Mutating an antibody against a melon transposase-associated domain

The target was a transposase-associated domain-containing protein from melon, Cucumis melo, and the sequence used may represent just one domain. Its binding site was largely helical, with an adjoining loop. The binder was an antibody Fv. Every structure and every effect on binding described here came from a computer model, not from measurement.

Target sequence: MDKGWMKLRNKLSLEYRHGVTQFLEFAKFHVDAYGRLRCPCKRCLNLNWSSLEGMERHLLTIGISPYYTEWVYHGESLSYRGT

Starting antibody: VH: DVQLQESGPSLVKPSQTLSLTCSVTGDSSTIFYWSWIRKFPGNRLEYMGYVGPFGFADYNPSLKSRISITRDTSKNQYYLDLNSVTTEDTATYYCANEMGEYWGQGTLVTVSA VL: DIVLTQSPATLSVTPGNSVSLSCRASQSISSYLHWYQQKSHESPRLLIKFANQLQSGIPSRFSGSGSGTDFTLSINSVETEDFGMYFCQQVYSLPFTFGGGTKLEIK

Predicted complex (target, then binder):
């Protein structure tokens, strides 16, 4: 999955917004029983839990952490761990 | 292919709320952001705001406290509410996707006593 | 808000001649600019996306160029169906503002 959008400085651009949607469409299948996931925005840093709408708000207003490149809390496998 | 159609009243009185519906048909499965745009007399276009696939909306600051854009995913419909209208809100209102590839036909809304 | 200034406001042309329409942004918008055509009583029609990418189904006589603050829409050999309004829109930052338009009319 292309993650170059995570480093875009203009978080109001269509490219950034499409990247946020791509992330949320990937992550939506990994919500908890209350419809929540860890929020990877620059403020929450995967420590706070949010609804998909709350994450959309944070990712579009605060921005995603550009250092969260392996989405292990959102359904990506650790493909090179455990060797 | 995707088709958009605006619907709602063509005449609204000052101080009332303007409420419009955008109905989307066809294969819109790859389109996630939906916008409202209006065209004033004199050919000036104004971007009003958008709603995202998970319900977050953001707006033109000039409309900030009186606009609401919402969605109903079960009906594939997108809504514009503009509160406290004046004659300055008389315009043709369009819905469109974020890339501007698909536009509704437009609906003229006149604000008049 | 990013202001887009289109010039000229009106451009009269004889069919068969070529024209260029200008759009200038009040700050750099990279290449995040779209061009639209709008004929009387019709909805806007996307012509060019991201400054220079021709939209599917648009005739190749339309082209776009520029980046930063200065953008141009070119129409080679104008046809009678091309008359109408032309708008630029920046898609760099919200609100995604439009230019004031250029009216292309028959001379």
């Amino acid at each position: 999955m292309d993650k170059g959008w995570m480093k875009l400085r203009n978080k109001l651009s269509l490219e950034y917004r499409h990247g946020v949607t791509q992330f949320l469409e990937f992550a939506k299948f990994h919500v908890d029983a209350y419809g929540r996931l860890r929020c990877p925005c620059k403020r929450c840093l995967n420590l706070n839990w949010s609804s998909l709408e709350g994450m959309e708000r944070h990712l579009l207003t605060i921005g995603i952490s550009p250092y969260y490149t392996e989405w292990v809390y959102h359904g990506e496998s650790l493909s090179y761990r455990g060797t | 292919d995707v088709q958009l159609q605006e619907s709602g009243p063509s005449l609204v009185k000052p101080s009332q709320t303007l409420s419009l519906t955008c109905s989307v048909t066809g294969d819109s499965s790859t389109i996630f952001y939906w916008s409202w745009i209006r065209k004033f007399p004199g050919n000036r276009l104004e971007y009003m705001g958008y709603v995202g696939p998970f319900g977050f909306a953001d707006y033109n600051p000039s409309l900030k406290s009186r606009i609401s854009i919402t969605r109903d995913t079960s009906k594939n419909q997108y809504y514009l509410d503009l509160n406290s209208v004046t004659t300055e809100d008389t315009a043709t209102y369009y819905c469109a996707n974020e890339m501007g590839e698909y536009w509704g036909q437009g609906t003229l809304v006149t604000v008049s006593a | 808000d990013i202001v887009l200034t289109q010039s000229p406001a009106t451009l009269s042309v004889t069919p068969g001649n070529s024209v260029s329409l200008s759009c200038r942004a009040s700050q750099s918008i990279s290449s995040y600019l779209h061009w639209y055509q709008q004929k009387s009583h019709e909805s806007p029609r996307l012509l060019i996306k991201f400054a220079n990418q021709l939209q599917s189904g648009i005739p190749s006589r339309f082209s776009g160029s520029g980046s930063g603050t200065d953008f141009t829409l070119s129409i080679n050999s104008v046809e009678t169906e091309d008359f109408g309004m032309y708008f630029c829109q920046q898609v760099y930052s919200l609100p995604f503002t439009f230019g004031g338009g250029t009216k292309l009319e028959i001379k």

Antibody residues carry the prefix H: (heavy chain) or L: (light chain), numbered sequentially along each chain, and target residues have no prefix. In the starting model, CDR-H2 lay against Leu24, Leu52, Glu56, Arg57, Leu60 and Thr61, and CDR-H1 met Arg17, Thr21 and Glu25. CDR-H3 reached Leu14 and His18, while the light chain covered much of the stretch from Asn10 to Arg17. Each round mutated the best design so far, called the parent.

In round 1, the H:G55Y/H:F56H/H:E98S variant showed reduced predicted binding to the target. In the parent, the backbones of H:Gly55 and H:Phe56 in CDR-H2 hydrogen-bonded to Glu56, and the phenyl ring lay across Glu56, Arg57, Leu60 and Thr61. H:Glu98 in CDR-H3 touched Leu14 and hydrogen-bonded to His18. The variant could not be placed reliably, so one could only infer that the smaller histidine and serine filled these sites less well.

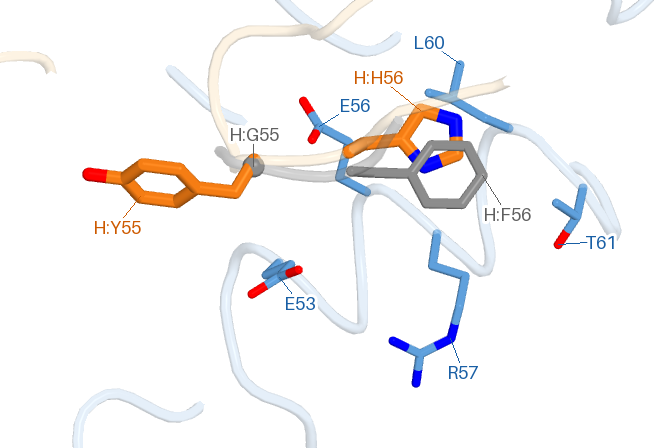
H:F56H and H:G55Y laid onto the parent's pose near target Glu56, Arg57 and Leu60, with old side chains gray, new ones orange and target residues blue. Dashes in these pictures mark polar contacts in a single prediction; some don't hold up in repeat predictions, and the text doesn't count them.

In round 2, the modelled interaction between the target and the H:G55N/H:E98M/L:V91Y variant suffered. Methionine could not reproduce the glutamate's hydrogen bond to His18, and tyrosine added bulk where L:Val91 of CDR-L3 met Leu14. Either might have mattered, as might the asparagine, but the variant's position on the target was uncertain.

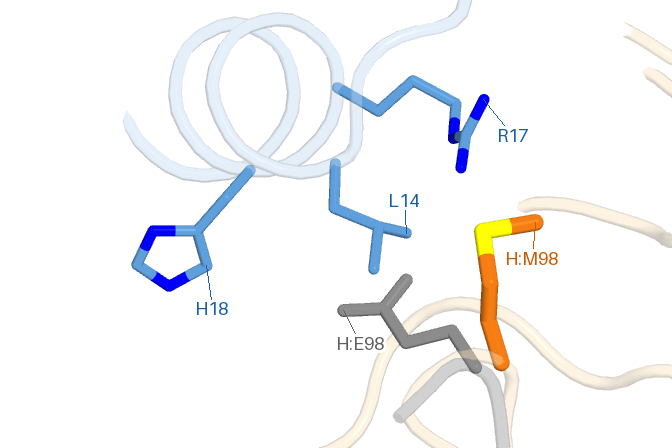
H:E98M with target Leu14, Arg17 and His18.

In round 3, predicted affinity following L:Y32F/L:V91I turned out lower. L:Tyr32 in CDR-L1 had rested against Ser13 and Glu15, hydrogen-bonding to the latter. Phenylalanine lacked its hydroxyl, and isoleucine enlarged the side chain beside Leu14. No dependable complex emerged to show which mattered.

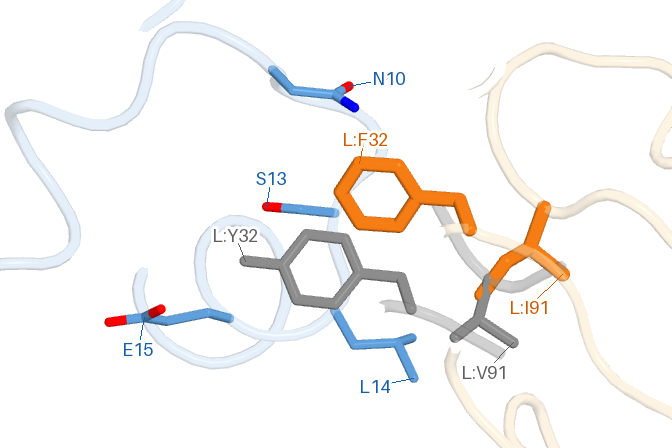
L:Y32F and L:V91I with target Asn10, Ser13, Leu14 and Glu15.

In round 4, following L:V91A/L:Y92S, the target was expected to be bound about as well as by the parent. These mutations shrank the CDR-L3 side chains that had touched Leu14 and Asn10, apparently at little cost, although the binding geometry was again unresolved. The starting design remained the parent.

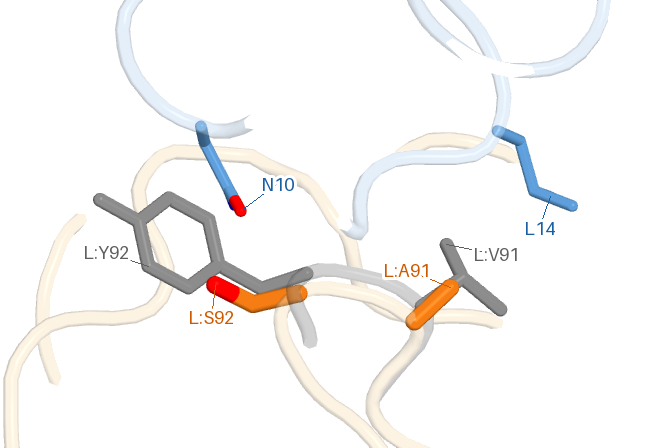
L:Y92S and L:V91A laid onto the parent's pose beside target Asn10 and Leu14.

In round 5, the H:G52A/H:G55R variant showed greatly improved predicted binding. H:Gly52 had only grazed Glu56, whereas alanine settled against it, and H:Arg55 kept the backbone hydrogen bond to the same residue. The added methyl group may have filled a gap, and the positive charge may have suited the acidic surroundings of Glu53 and Glu56, though no salt bridge appeared. The two effects could not be separated, and the double mutant became the parent.

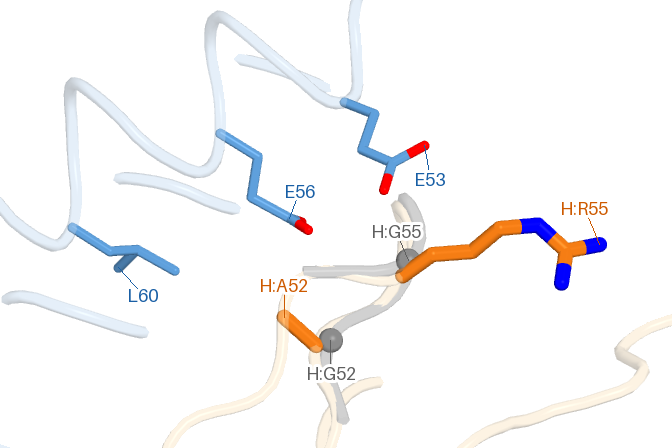
H:G55R and H:G52A with target Glu53, Glu56 and Leu60.

In round 6, the computed interaction between the target and the L:Y32R variant was essentially unaffected. Arginine gave up the tyrosine's hydrogen bond to Glu15 and only brushed Ser13, suggesting that this bond was dispensable in this parent. The mutation was not kept.

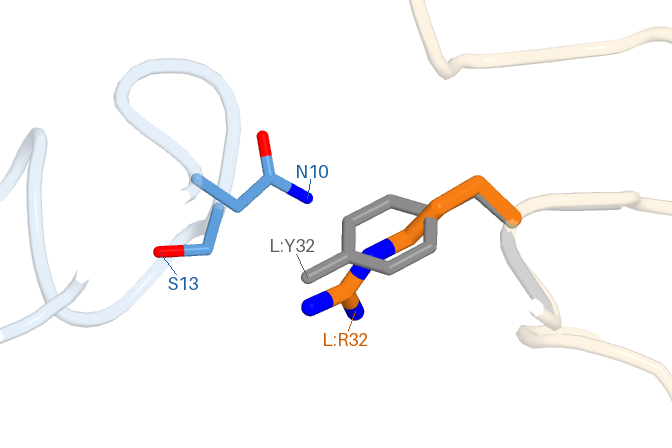
L:Y32R near target Asn10 and Ser13, with the parent laid onto the new pose.

In round 7, predicted affinity following L:Y92S turned out about the same. Serine preserved the backbone hydrogen bond to Asn10 and exchanged the ring's contact for a side-chain hydrogen bond. A small polar group thus seemed to serve this polar neighbor as well as an aromatic one, and the parent stood.

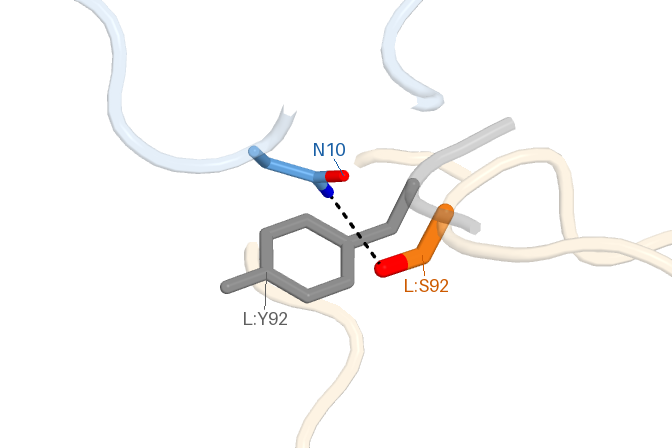
L:Y92S beside target Asn10.

In round 8, following H:Y33F/H:F56Y/L:L94D, the target was expected to be bound better than by the parent. In CDR-L3, L:Leu94 had simply touched Leu12, whereas aspartate formed a salt bridge with Arg17 and a backbone-to-backbone hydrogen bond with Leu12. In CDR-H1, H:Phe33 lost the tyrosine's hydrogen bonds to Thr21 and the Arg17 backbone, but stayed against Arg17 and reached Leu60. H:Tyr56 retained the contacts of phenylalanine. Pairing the charge of Arg17 was a plausible source of the gain, though no mutation was tested alone. All three were carried forward.

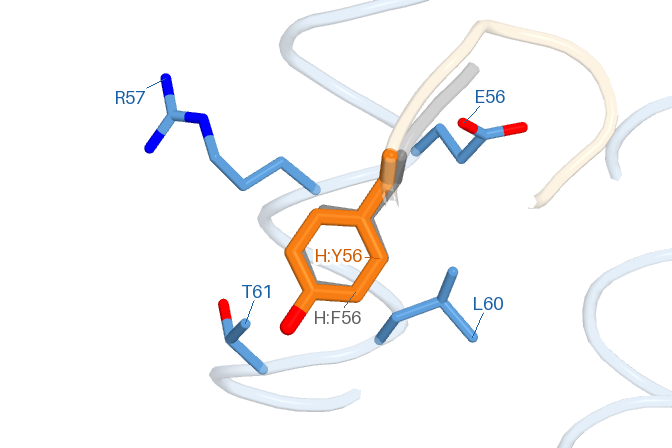
H:F56Y with target Glu56, Arg57, Leu60 and Thr61.

In round 9, the L:V91S variant showed roughly unchanged predicted binding. Valine had made both nonpolar contact and a backbone hydrogen bond with Leu14, while serine only skimmed Asn10 and Leu12. Contacts shifted elsewhere too, with H:Glu98 gaining a hydrogen bond to His18, which may have offset the loss. The parent was retained.

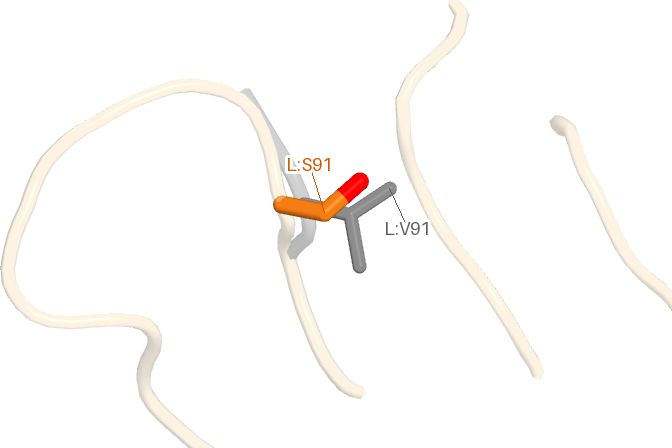
L:V91S, with the parent laid onto the new pose and no target residue close enough to draw.

In round 10, the modelled interaction between the target and the L:V91I/L:F96H variant was largely unaffected. Both CDR-L3 positions lost contact with Leu14, and histidine only lightly met Leu12 and Arg17, where phenylalanine had pressed against Arg17. New heavy-chain contacts with His18, Thr21 and Glu25 perhaps compensated. Neither mutation was adopted.

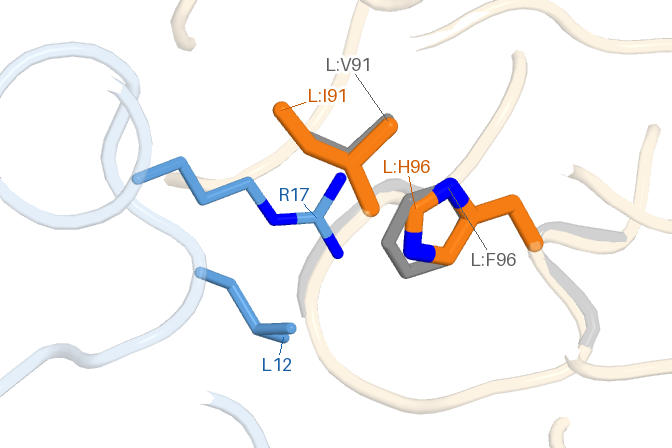
L:F96H and L:V91I near target Leu12 and Arg17, with the parent laid onto the new pose.

In round 11, predicted affinity following H:Y50D/H:Y56R/L:Y92T turned out much lower. The variant removed the CDR-H2 ring that lay against Arg17 and the one spanning Glu56 to Thr61, and put a positive charge near Arg57. The model could not dock it convincingly. Since L:Tyr92 had tolerated serine, the heavy-chain mutations were the likelier causes.

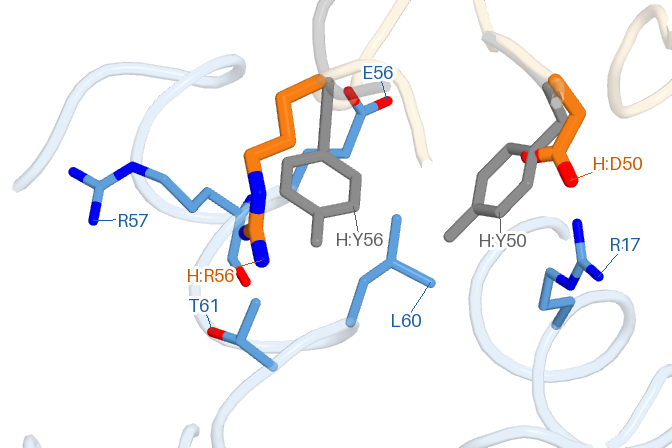
H:Y56R and H:Y50D laid onto the parent's pose near target Arg17, Glu56, Arg57 and Leu60.

In round 12, following H:F32L/H:F54Y/L:Y92D, the target was expected to be bound about as well as by the parent. H:Leu32 in CDR-H1 still touched Thr21 and Glu25, and H:Tyr54 occupied the same patch of Leu24, Leu52, Glu53 and Glu56. L:Asp92 kept the backbone bond to Asn10 and added one to Ser13, while H:Arg55 formed a salt bridge with Glu53. These extra polar contacts brought no evident gain, so the parent stayed.

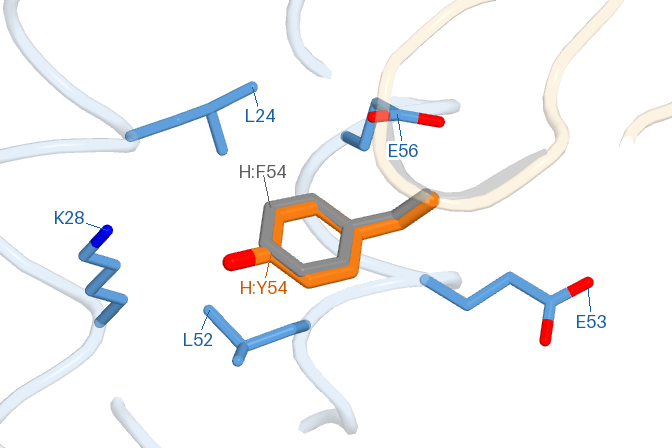
H:F54Y with target Leu24, Lys28, Leu52, Glu53 and Glu56.

In round 13, the L:F96L variant showed essentially unchanged predicted binding. Leucine lost the ring's contacts with Leu14 and Arg17 and lay only loosely near Leu12. As with histidine, the interface seemed to adjust to the loss of this phenylalanine. The mutation was set aside.

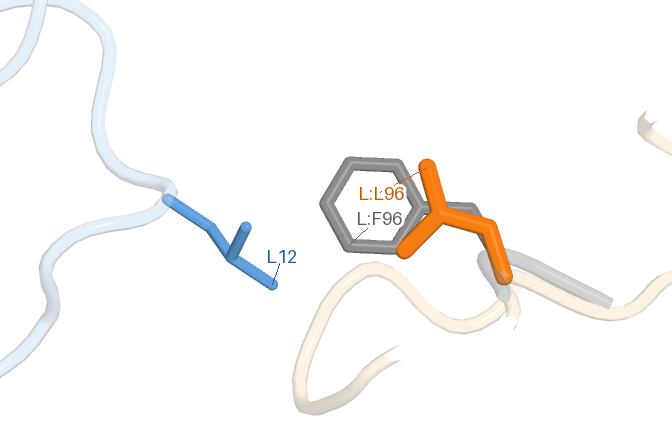
L:F96L near target Leu12, with the parent laid onto the new pose.

In round 14, the computed interaction between the target and the H:F32Q variant benefited greatly. Phenylalanine had sat against Thr21 and Glu25, yet glutamine made no lasting contact with the target. Instead, the neighboring H:Ile31 came to rest against Thr21, Glu25 and Lys28. The gain was therefore probably indirect, with a polar residue vacating the surface and letting CDR-H1 fit the helix better. Leucine had stayed on that surface in round 12, consistent with this reading. The variant became the parent.

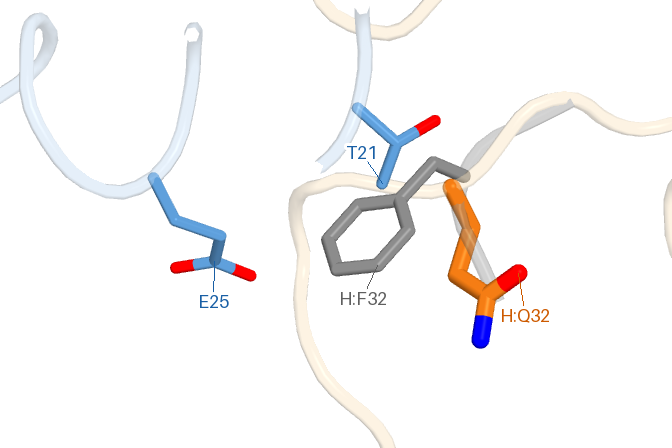
H:F32Q with target Thr21 and Glu25.

In round 15, predicted affinity following H:P53Y/L:D94E turned out lower. Glutamate preserved the salt bridge with Arg17 and the backbone bond to Leu12. In CDR-H2, tyrosine gave up the proline's contact with Leu24 and made a backbone hydrogen bond to Glu56. Losing the rigid proline was the more plausible cause, although the longer acid could not be excluded.

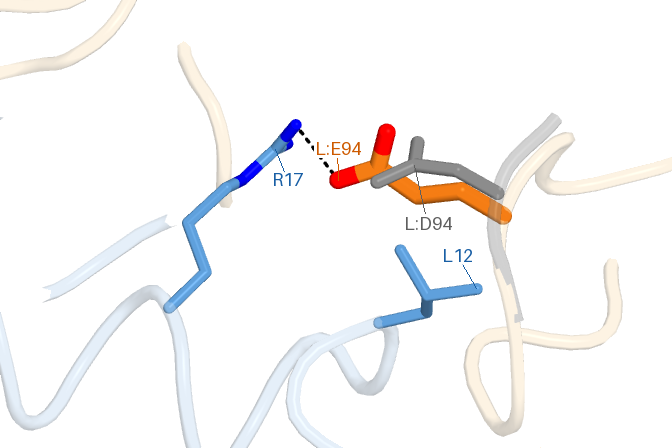
L:D94E with target Leu12 and Arg17.

In round 16, following H:P53N/H:E98H, the target was expected to be bound far worse than by the parent. Histidine maintained the contact with Leu14 and the hydrogen bond to His18. Asparagine left Leu24 and hydrogen-bonded to Glu25, while H:Ile31 lost its hold on Thr21, Glu25 and Lys28. Replacing the proline may have unsettled the adjacent CDR-H1, but the histidine also removed a negative charge and could have contributed.

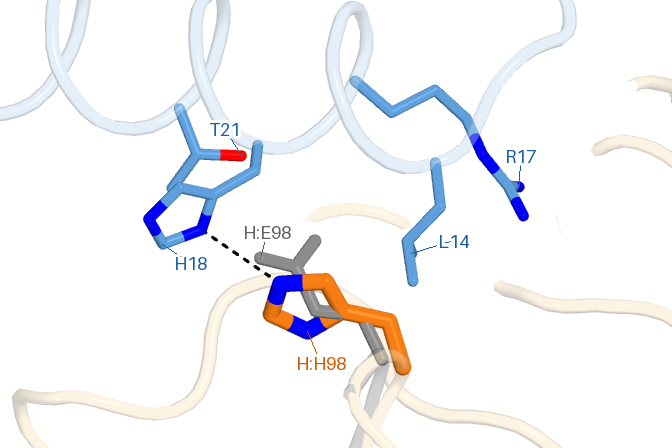
H:E98H with target Leu14, Arg17, His18 and Thr21.

The best design was therefore the round 14 variant, which carried H:F32Q/H:Y33F/H:G52A/H:G55R/H:F56Y/L:L94D. Its interface was modelled with confidence, and it was predicted to bind far better than the starting antibody.

Final antibody: VH: DVQLQESGPSLVKPSQTLSLTCSVTGDSSTIQFWSWIRKFPGNRLEYMGYVAPFRYADYNPSLKSRISITRDTSKNQYYLDLNSVTTEDTATYYCANEMGEYWGQGTLVTVSA VL: DIVLTQSPATLSVTPGNSVSLSCRASQSISSYLHWYQQKSHESPRLLIKFANQLQSGIPSRFSGSGSGTDFTLSINSVETEDFGMYFCQQVYSDPFTFGGGTKLEIK

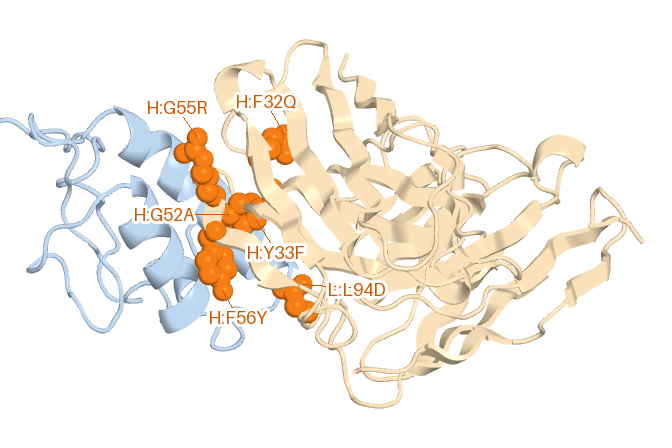
The whole final complex, with the target pale blue, the antibody pale orange and side chains that differ from the start as orange spheres.

Taken together, the predictions favored a CDR-H2 that gripped Glu56 through its backbone, with aromatic rings at H:54, against Leu24 and Leu52, and at H:56, against Arg57, Leu60 and Thr61. Alanine at H:52 and arginine at H:55 were favored as a pair. In CDR-H1, the preferred arrangement was a polar glutamine at H:32, with the nonpolar H:Ile31 lying along the helix from Thr21 to Lys28. Arg17 was best accommodated by rings at H:33 and H:50 together with aspartate at L:94, while H:Glu98, H:Met99 and light-chain residues enclosed Leu14.

The predictions argued against replacing H:Pro53 or H:Glu98, or putting a basic or smaller polar side chain at H:56, since every such variant fared worse, though always alongside other mutations. The same caution applied to aspartate at H:50 and to combining L:Y32F with L:V91I. Positions L:32, L:91, L:92 and L:96 each tolerated a single substitution, but none of these improved predicted binding.